The target was the CRISPR-associated protein Cas8a1/Cst1 (subtype I-B/TNEAP) from Thermoanaerobacter sp. YS13.

Target sequence, possibly a single domain: MDEKWLWKMYFFGQELKKKFLSSKAENKITSLAYRLISALRIGDVNTFMNLIIRTYMSYNMEVPALFVSCINDRDNFCALGYSFVNGLLGTKKDEGVENSEEVVDNE

Starting nanobody, numbered sequentially rather than by an antibody scheme: QVQLVESGGGLVRPGGSLRLSCAASGSTGSILLMGWYRQAPGKQRELVARILDGGGTNYADSVKGRFTISRDNAKNAVYLQMNSLKPEDTAVYYCNAYERGKNFNKYWGQGTQVTVSS

The predicted pose of the binder on its target:
């Protein structure tokens, strides 16, 4: 897996975070992150993508083509999905071990 | 491979109504999201309405209260009821779908012309 895809997913998470903040809906960030992590823990790509599409719809956003390409890489779905969640939560950690472990444990 | 075929476009006077239909064929998976986009000459394609397989909907502000999206999951079909049409609604209307199969894939129809003119 090319590490640039992890950075891109993190960036998409940060861009969505900006939408929550600009709409004064920052209180919903943690709830969304929890639901995404729950889907990631069991490899439920369908629930993950339903949440993503529904959330992007609520902000009149289109899911980026690169995001869809990353999710279609099913062997790397969990790593890429956790990188997105880390971006959404606003952590500045690299994709490495800390990102993976912290995302699983984080509120 | 999914093919989307739109129908129901045409010429209508302001205040009139049209109903667009789009049927998906060739799907080997489930169709998660279906919707309608439109493009007027010289403008970028814009969202009109979208509907999830579970029924959640999203509308552009310019069409809220006038347009209604609905869906028949058994037929893999989506419908757009357009009421109180205005000249500003003149555009080519494109059906769009996200299919969940082995991969998530996005498909577009060929478009159907809607013209609102006296």
């Amino acid at each position: 897996m090319d590490e640039k895809w992890l950075w891109k997913m993190y960036f998409f998470g940060q861009e969505l975070k900006k939408k929550f903040l600009s709409s004064k809906a920052e209180n919903k960030i943690t709830s969304l992150a929890y639901r995404l992590i729950s889907a990631l823990r069991i490899g439920d790509v369908n629930t993950f993508m339903n949440l993503i599409i529904r959330t992007y719809m609520s902000y009149n956003m289109e899911v980026p083509a690169l995001f869809v390409s990353c999710i279609n890489d099913r062997d790397n779905f969990c790593a890429l999905g956790y990188s997105f969640v880390n971006g959404l939560l606003g952590t500045k950690k690299d994709e490495g071990v800390e990102n993976s472990e912290e995302v699983v444990d984080n509120e | 491979q999914v093919q989307l075929v739109e129908s129901g476009g045409g010429l209508v006077r302001p205040g009139g109504s049209l109903r667009l239909s789009c049927a998906a064929s060739g799907s080997t998976g489930s169709i998660l999201l279906m919707g309608w986009y439109r493009q007027a000459p010289g403008k970028q394609r814009e969202l009109v309405a979208r509907i999830l397989d579970g029924g959640g909907t999203n509308y552009a502000d310019s069409v809220k209260g006038r347009f209604t999206i609905s869906r028949d999951n058994a037929k893999n079909a989506v419908y757009l009821q357009m009421n109180s049409l205005k000249p500003e609604d003149t555009a080519v209307y494109y059906c769009n779908a996200y299919e969940r199969g082995k991969n998530f894939n996005k498909y577009w129809g060929q478009g159907t012309q809607v013209t609102v003119s006296s």

All structures and outcomes described here were predicted by computation, and none was measured experimentally.

## Mutant 1: L32→N and N103→G

In the starting nanobody, L32 in CDR1 packed against target N50 and I53, and N103 in CDR3 lay against target N72. Replacing both lowered predicted affinity, and the starting design remained the lead. No reliable binding pose emerged. A polar amide may have suited I53 poorly, or glycine may have loosened CDR3, but the effects could not be separated.

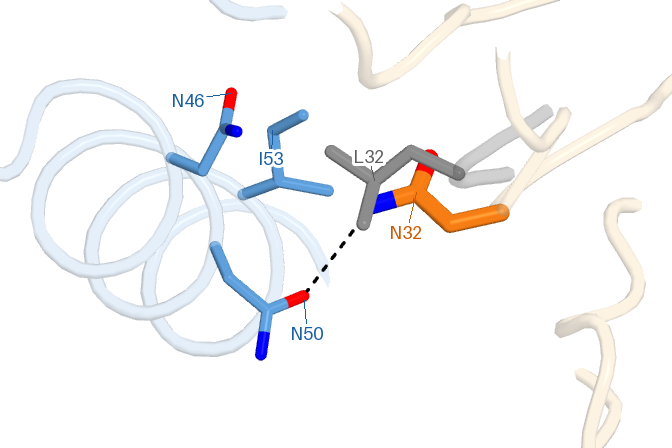
L32→N beside target N46, N50 and I53, with the old side chain in gray, the new one in orange and target residues in blue. Here and below, any dashes link polar atoms that lie close in one sampled model; the text goes by what most predictions agree on, which may be fewer bonds.

## Mutant 2: L32→I and R100→S

Binder L32 rested on target N50 and I53, and R100 in CDR3 on target N46. After these substitutions, the nanobody was predicted to bind more tightly, and this mutant became the current lead. I32 kept the leucine's contacts, while S100 hydrogen-bonded to N46. Binder D53 gained a salt bridge to target R54 and binder Y98 reached target I53, although binder F104 lost target I71. Retained hydrophobic packing and a short polar partner for N46 plausibly helped, but neither substitution was tested alone.

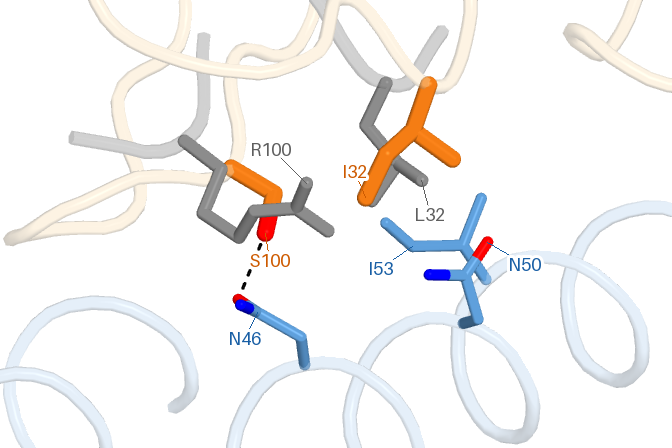
L32→I and R100→S with target N46, N50 and I53.

## Mutant 3: R50→Y

Binder R50 in CDR2 packed on target M57, hydrogen-bonded to the M61 backbone and formed a salt bridge with E62. In the R50→Y mutant, the modelled interaction was greatly weakened, and the lead was retained. The nanobody could not be placed with confidence. Tyrosine lacks the charge and flexible reach of arginine, both of which probably mattered beside this acidic target loop.

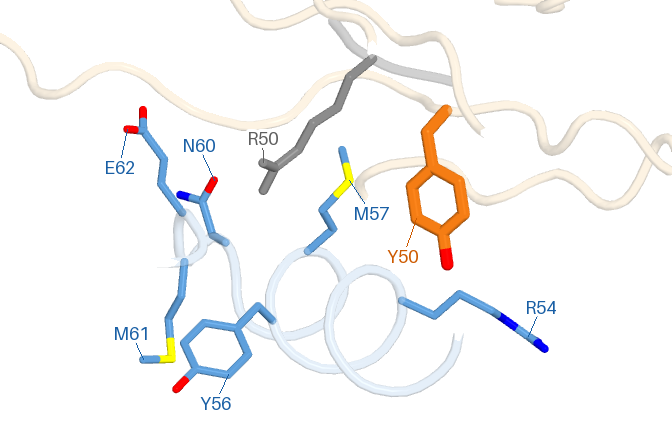
R50→Y with target R54, Y56, M57, N60, M61 and E62.

## Mutant 4: L52→M

Binder L52 in CDR2 lay against target R54 and M57. Carrying L52→M, the nanobody was predicted to bind about as well as the current lead, and the substitution was not adopted. M52 kept those contacts and added target I53, but binder L33 lost its own packing on I53. The gain and the loss may have cancelled.

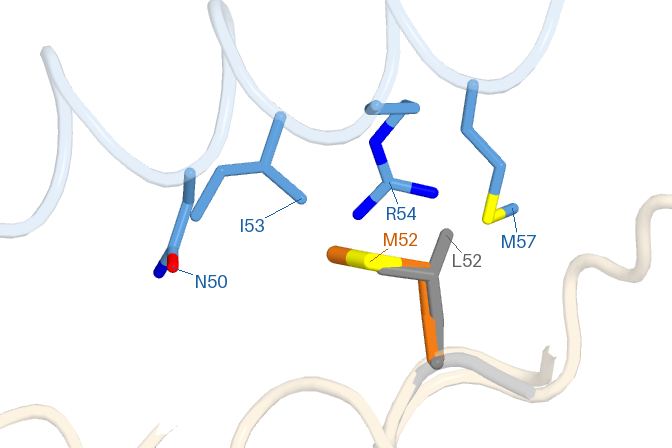
L52→M with target N50, I53, R54 and M57.

## Mutant 5: N58→S and K106→E

Binder N58 in CDR2 packed on target M57 and hydrogen-bonded to N60, whereas K106 in CDR3 only grazed target V63. The paired substitutions were computed to be strongly destabilizing for binding and were discarded. No dependable pose was obtained. Serine may have been too short to reach N60, and glutamate may have been repelled by target E62, adjacent to V63. Either could have been responsible.

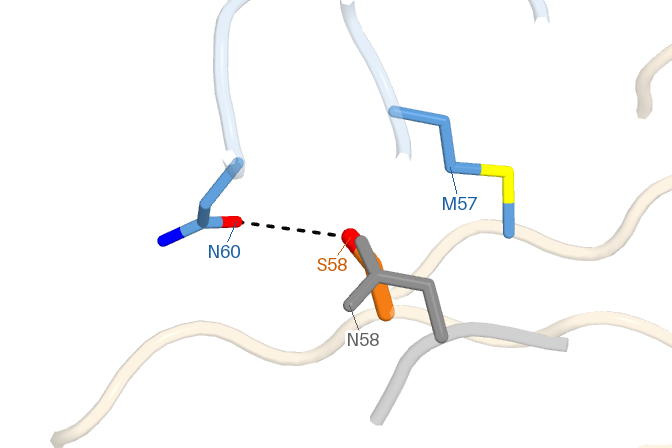
N58→S with target M57 and N60.

## Mutant 6: I32→M and Y98→S

Binder I32 contacted target N50 and I53, and Y98 in CDR3 also packed on I53. Introduced together, these substitutions were a predicted setback for binding, so the lead stood. M32 touched only N50, S98 made no persistent contact, and the salt bridge from binder D53 to target R54 disappeared. Both positions had let go of target I53, suggesting that hydrophobic cover of this residue mattered.

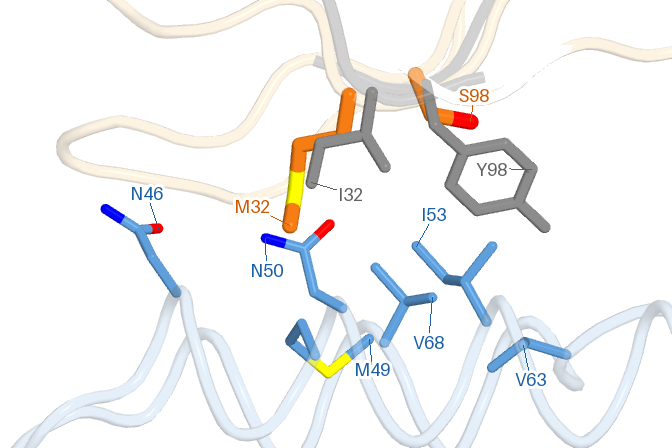
I32→M and Y98→S with target N46, M49, N50, I53, V63 and V68.

## Mutant 7: L52→M and N58→L

Binder L52 packed on target R54 and M57, while N58 touched M57 and hydrogen-bonded to N60. Relative to the current lead, this pair sharply lowered predicted affinity and was not kept. The binding pose became uncertain. Because L52→M alone had been neutral in the same background, N58→L was the likelier cause. Leucine resembles asparagine in size but cannot supply the side-chain hydrogen bond to N60.

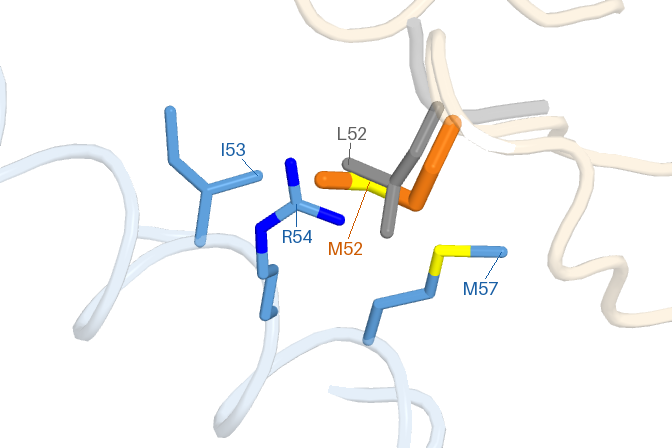
L52→M with target I53, R54 and M57.

## Mutant 8: L33→D

Binder L33 in CDR1 packed against target I53. After L33→D, the nanobody was expected to bind far more loosely, and the lead was unchanged. No convincing arrangement of the complex was found. Burying a carboxylate against a hydrophobic helix face would cost it its hydration without offering a polar partner, which probably explained the result.

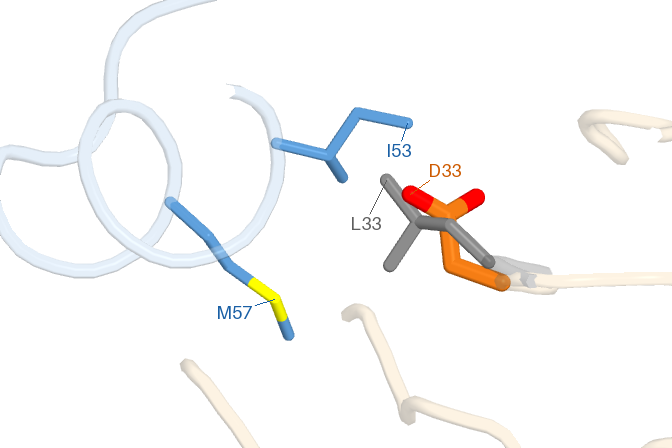
L33→D with target I53 and M57.

## Mutant 9: F104→H

Binder F104 in CDR3 packed on target V45, N46 and M49, and its backbone hydrogen-bonded to N72. In the F104→H mutant, the predicted interaction was strengthened, making this the current lead. H104 preserved those contacts, packed on I71 and hydrogen-bonded to N46. Binder Y98 gained contact with target V68, and binder K106 bonded to the target V63 backbone. Meanwhile, binder S100 lost its bond to N46, and binder N103 its packing on N72. Histidine probably suited this partly polar site because its ring could both pack and hydrogen-bond.

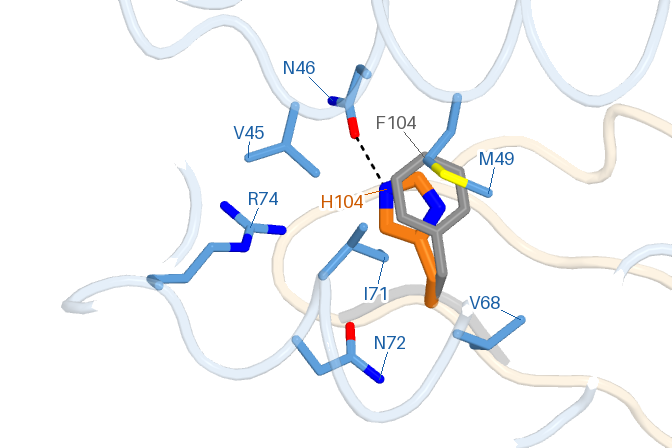
F104→H with target V45, N46, M49, V68, I71, N72 and R74.

## Mutant 10: S100→L

In the current lead, binder S100 made only marginal contact with target N46. Carrying S100→L, the nanobody was predicted to be a much weaker binder, and serine was retained. The mutant had no well-defined pose. Since the longer arginine had been accommodated in the starting design, size alone was an unlikely explanation. A branched, nonpolar group may have fitted poorly beside the N46 amide.

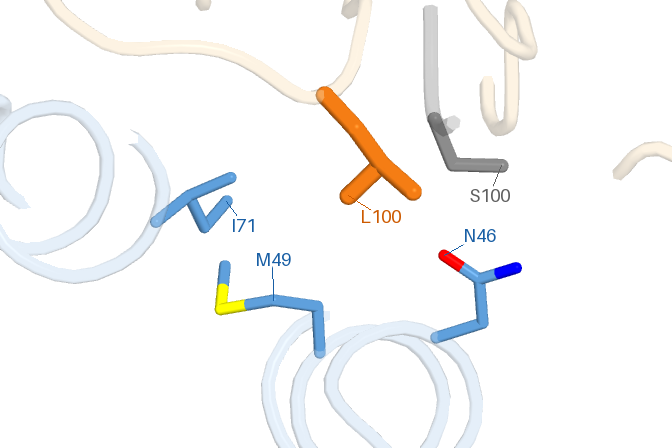
S100→L with target N46, M49 and I71.

## Mutant 11: L52→M

Binder L52, still resting on target R54 and M57, was again replaced with methionine, now in the presence of H104. The substitution was computed to stabilize binding and was carried forward as the current lead. M52 again extended its packing to target I53, and binder S100 regained its hydrogen bond to target N46. Unlike in mutant 4, no contact was lost elsewhere, which may have let the flexible side chain's extra packing count as a net gain.

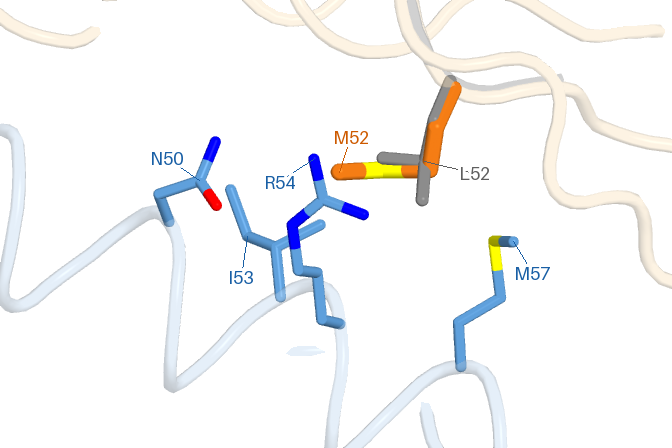
L52→M with target N50, I53, R54 and M57.

## Mutant 12: G101→D

Binder G101 in CDR3 hydrogen-bonded through its backbone to target R74. Introducing aspartate was a large setback for predicted binding, and the lead was kept. Although a carboxylate might in principle pair with arginine, no credible pose resulted. The loop may have needed the backbone angles or close approach that glycine permits.

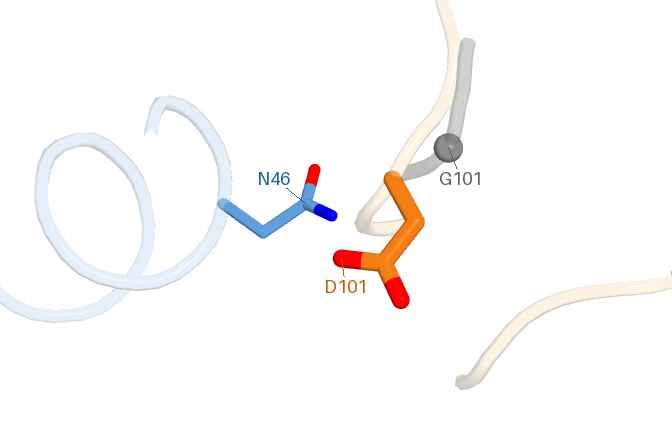
G101→D with target N46.

## Mutant 13: N103→D

Binder N103 only brushed target N72 and R74. Against the current lead, N103→D greatly reduced predicted affinity and was rejected. D103 remained in faint contact with N72, and the backbone bond from binder G101 to R74 was lost. Aspartate nearly matches asparagine in shape but is charged and lacks its side-chain hydrogen-bond donor, so it may have disturbed the loop's conformation.

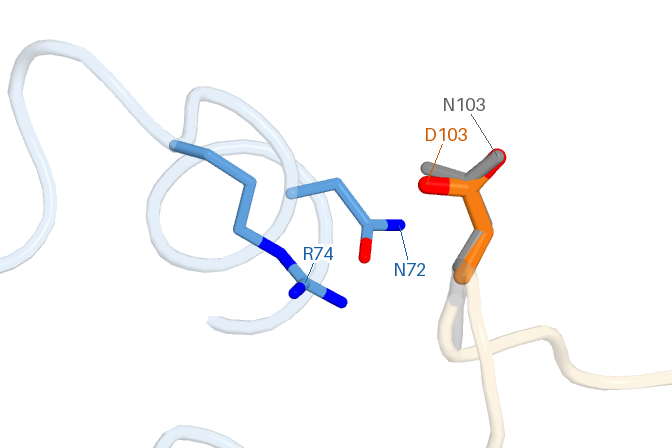
N103→D with target N72 and R74.

## Mutant 14: N103→W

Binder N103, at the fringe of target N72 and R74, was next exchanged for tryptophan. The nanobody was then predicted to bind far more loosely, and asparagine was retained. Its position on the target could not be established. The sparse contacts of N103 did not explain this sensitivity, but the results with aspartate, tryptophan and, less directly, glycine were consistent with a role in shaping CDR3.

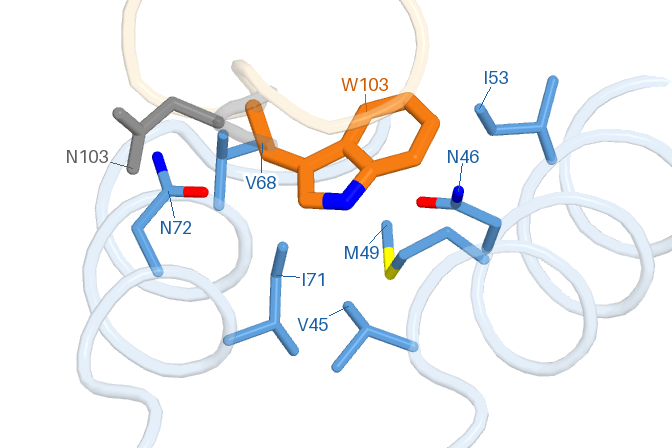
N103→W overlaid on the lead's pose, with target V45, N46, M49, I53, V68, I71 and N72.

## Mutant 15: G101→L

Binder G101, whose backbone bonded to target R74, was replaced with leucine. The modelled interaction was severely weakened, leaving the current lead in place. No trustworthy pose was produced. With both a charged and a hydrophobic replacement faring badly, the position probably had little tolerance for a side chain.

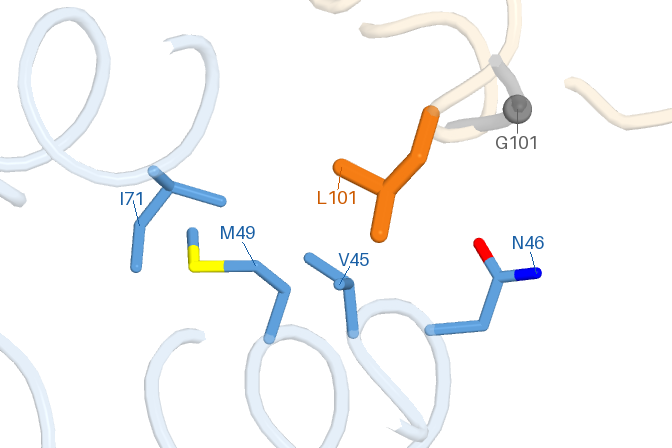
G101→L with target V45, N46, M49 and I71.

## Mutant 16: K102→S

Binder K102 in CDR3 also made a backbone hydrogen bond to target R74. Carrying K102→S, the nanobody was expected to be a far weaker binder than the current lead, and the substitution was dropped. The complex lacked a reliable pose. Serine could in principle make the same backbone bond, so the contacts left this result unexplained.

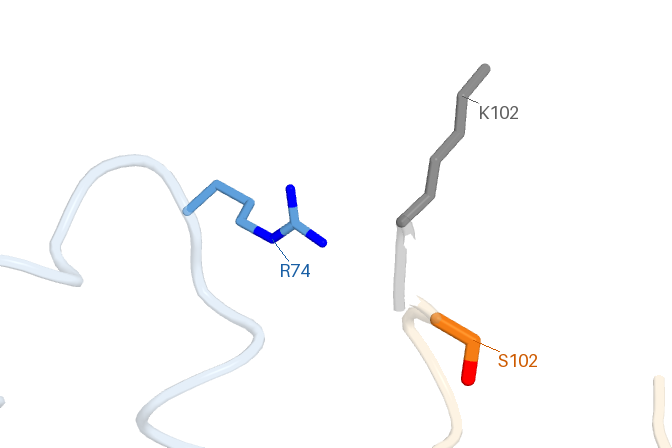
K102→S with target R74.

## Final design and target preferences

The best design was mutant 11, which combined L32→I, L52→M, R100→S and F104→H. Its interface was modelled with confidence, and it was predicted to bind far better than the starting nanobody.

Final sequence: QVQLVESGGGLVRPGGSLRLSCAASGSTGSIILMGWYRQAPGKQRELVARIMDGGGTNYADSVKGRFTISRDNAKNAVYLQMNSLKPEDTAVYYCNAYESGKNHNKYWGQGTQVTVSS

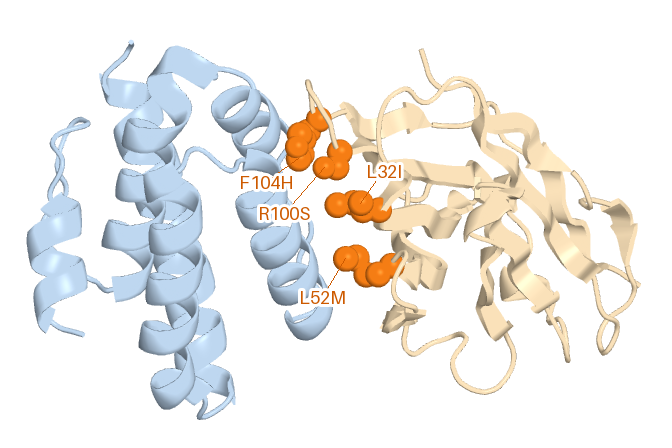
The whole final complex, with the target in pale blue, the nanobody in pale orange and side chains differing from the start as orange spheres.

The predictions favored hydrophobic cover of the target helix bearing I53 and M57, supplied by binder I32, M52 and Y98, with leucine retained at binder position 33. The adjoining target loop called for polar partners: a positively charged R50 for E62 and the M61 backbone, and the N58 amide for N60. Framework Y37, which was never varied, also hydrogen-bonded to E62, and binder K106 bonded to the V63 backbone.

Around target V45, N46, M49 and I71, the predictions favored a ring capable of hydrogen bonding at binder position 104, with a small polar serine at 100. Binder G101, K102 and N103 were best left intact, probably because this stretch positioned the backbone bonds to target N72 and R74. The changes to avoid were adding charge or removing packing against target I53, replacing R50, placing leucine at binder position 58 or 100, and altering binder residues 101–103, even where their side chains made little contact.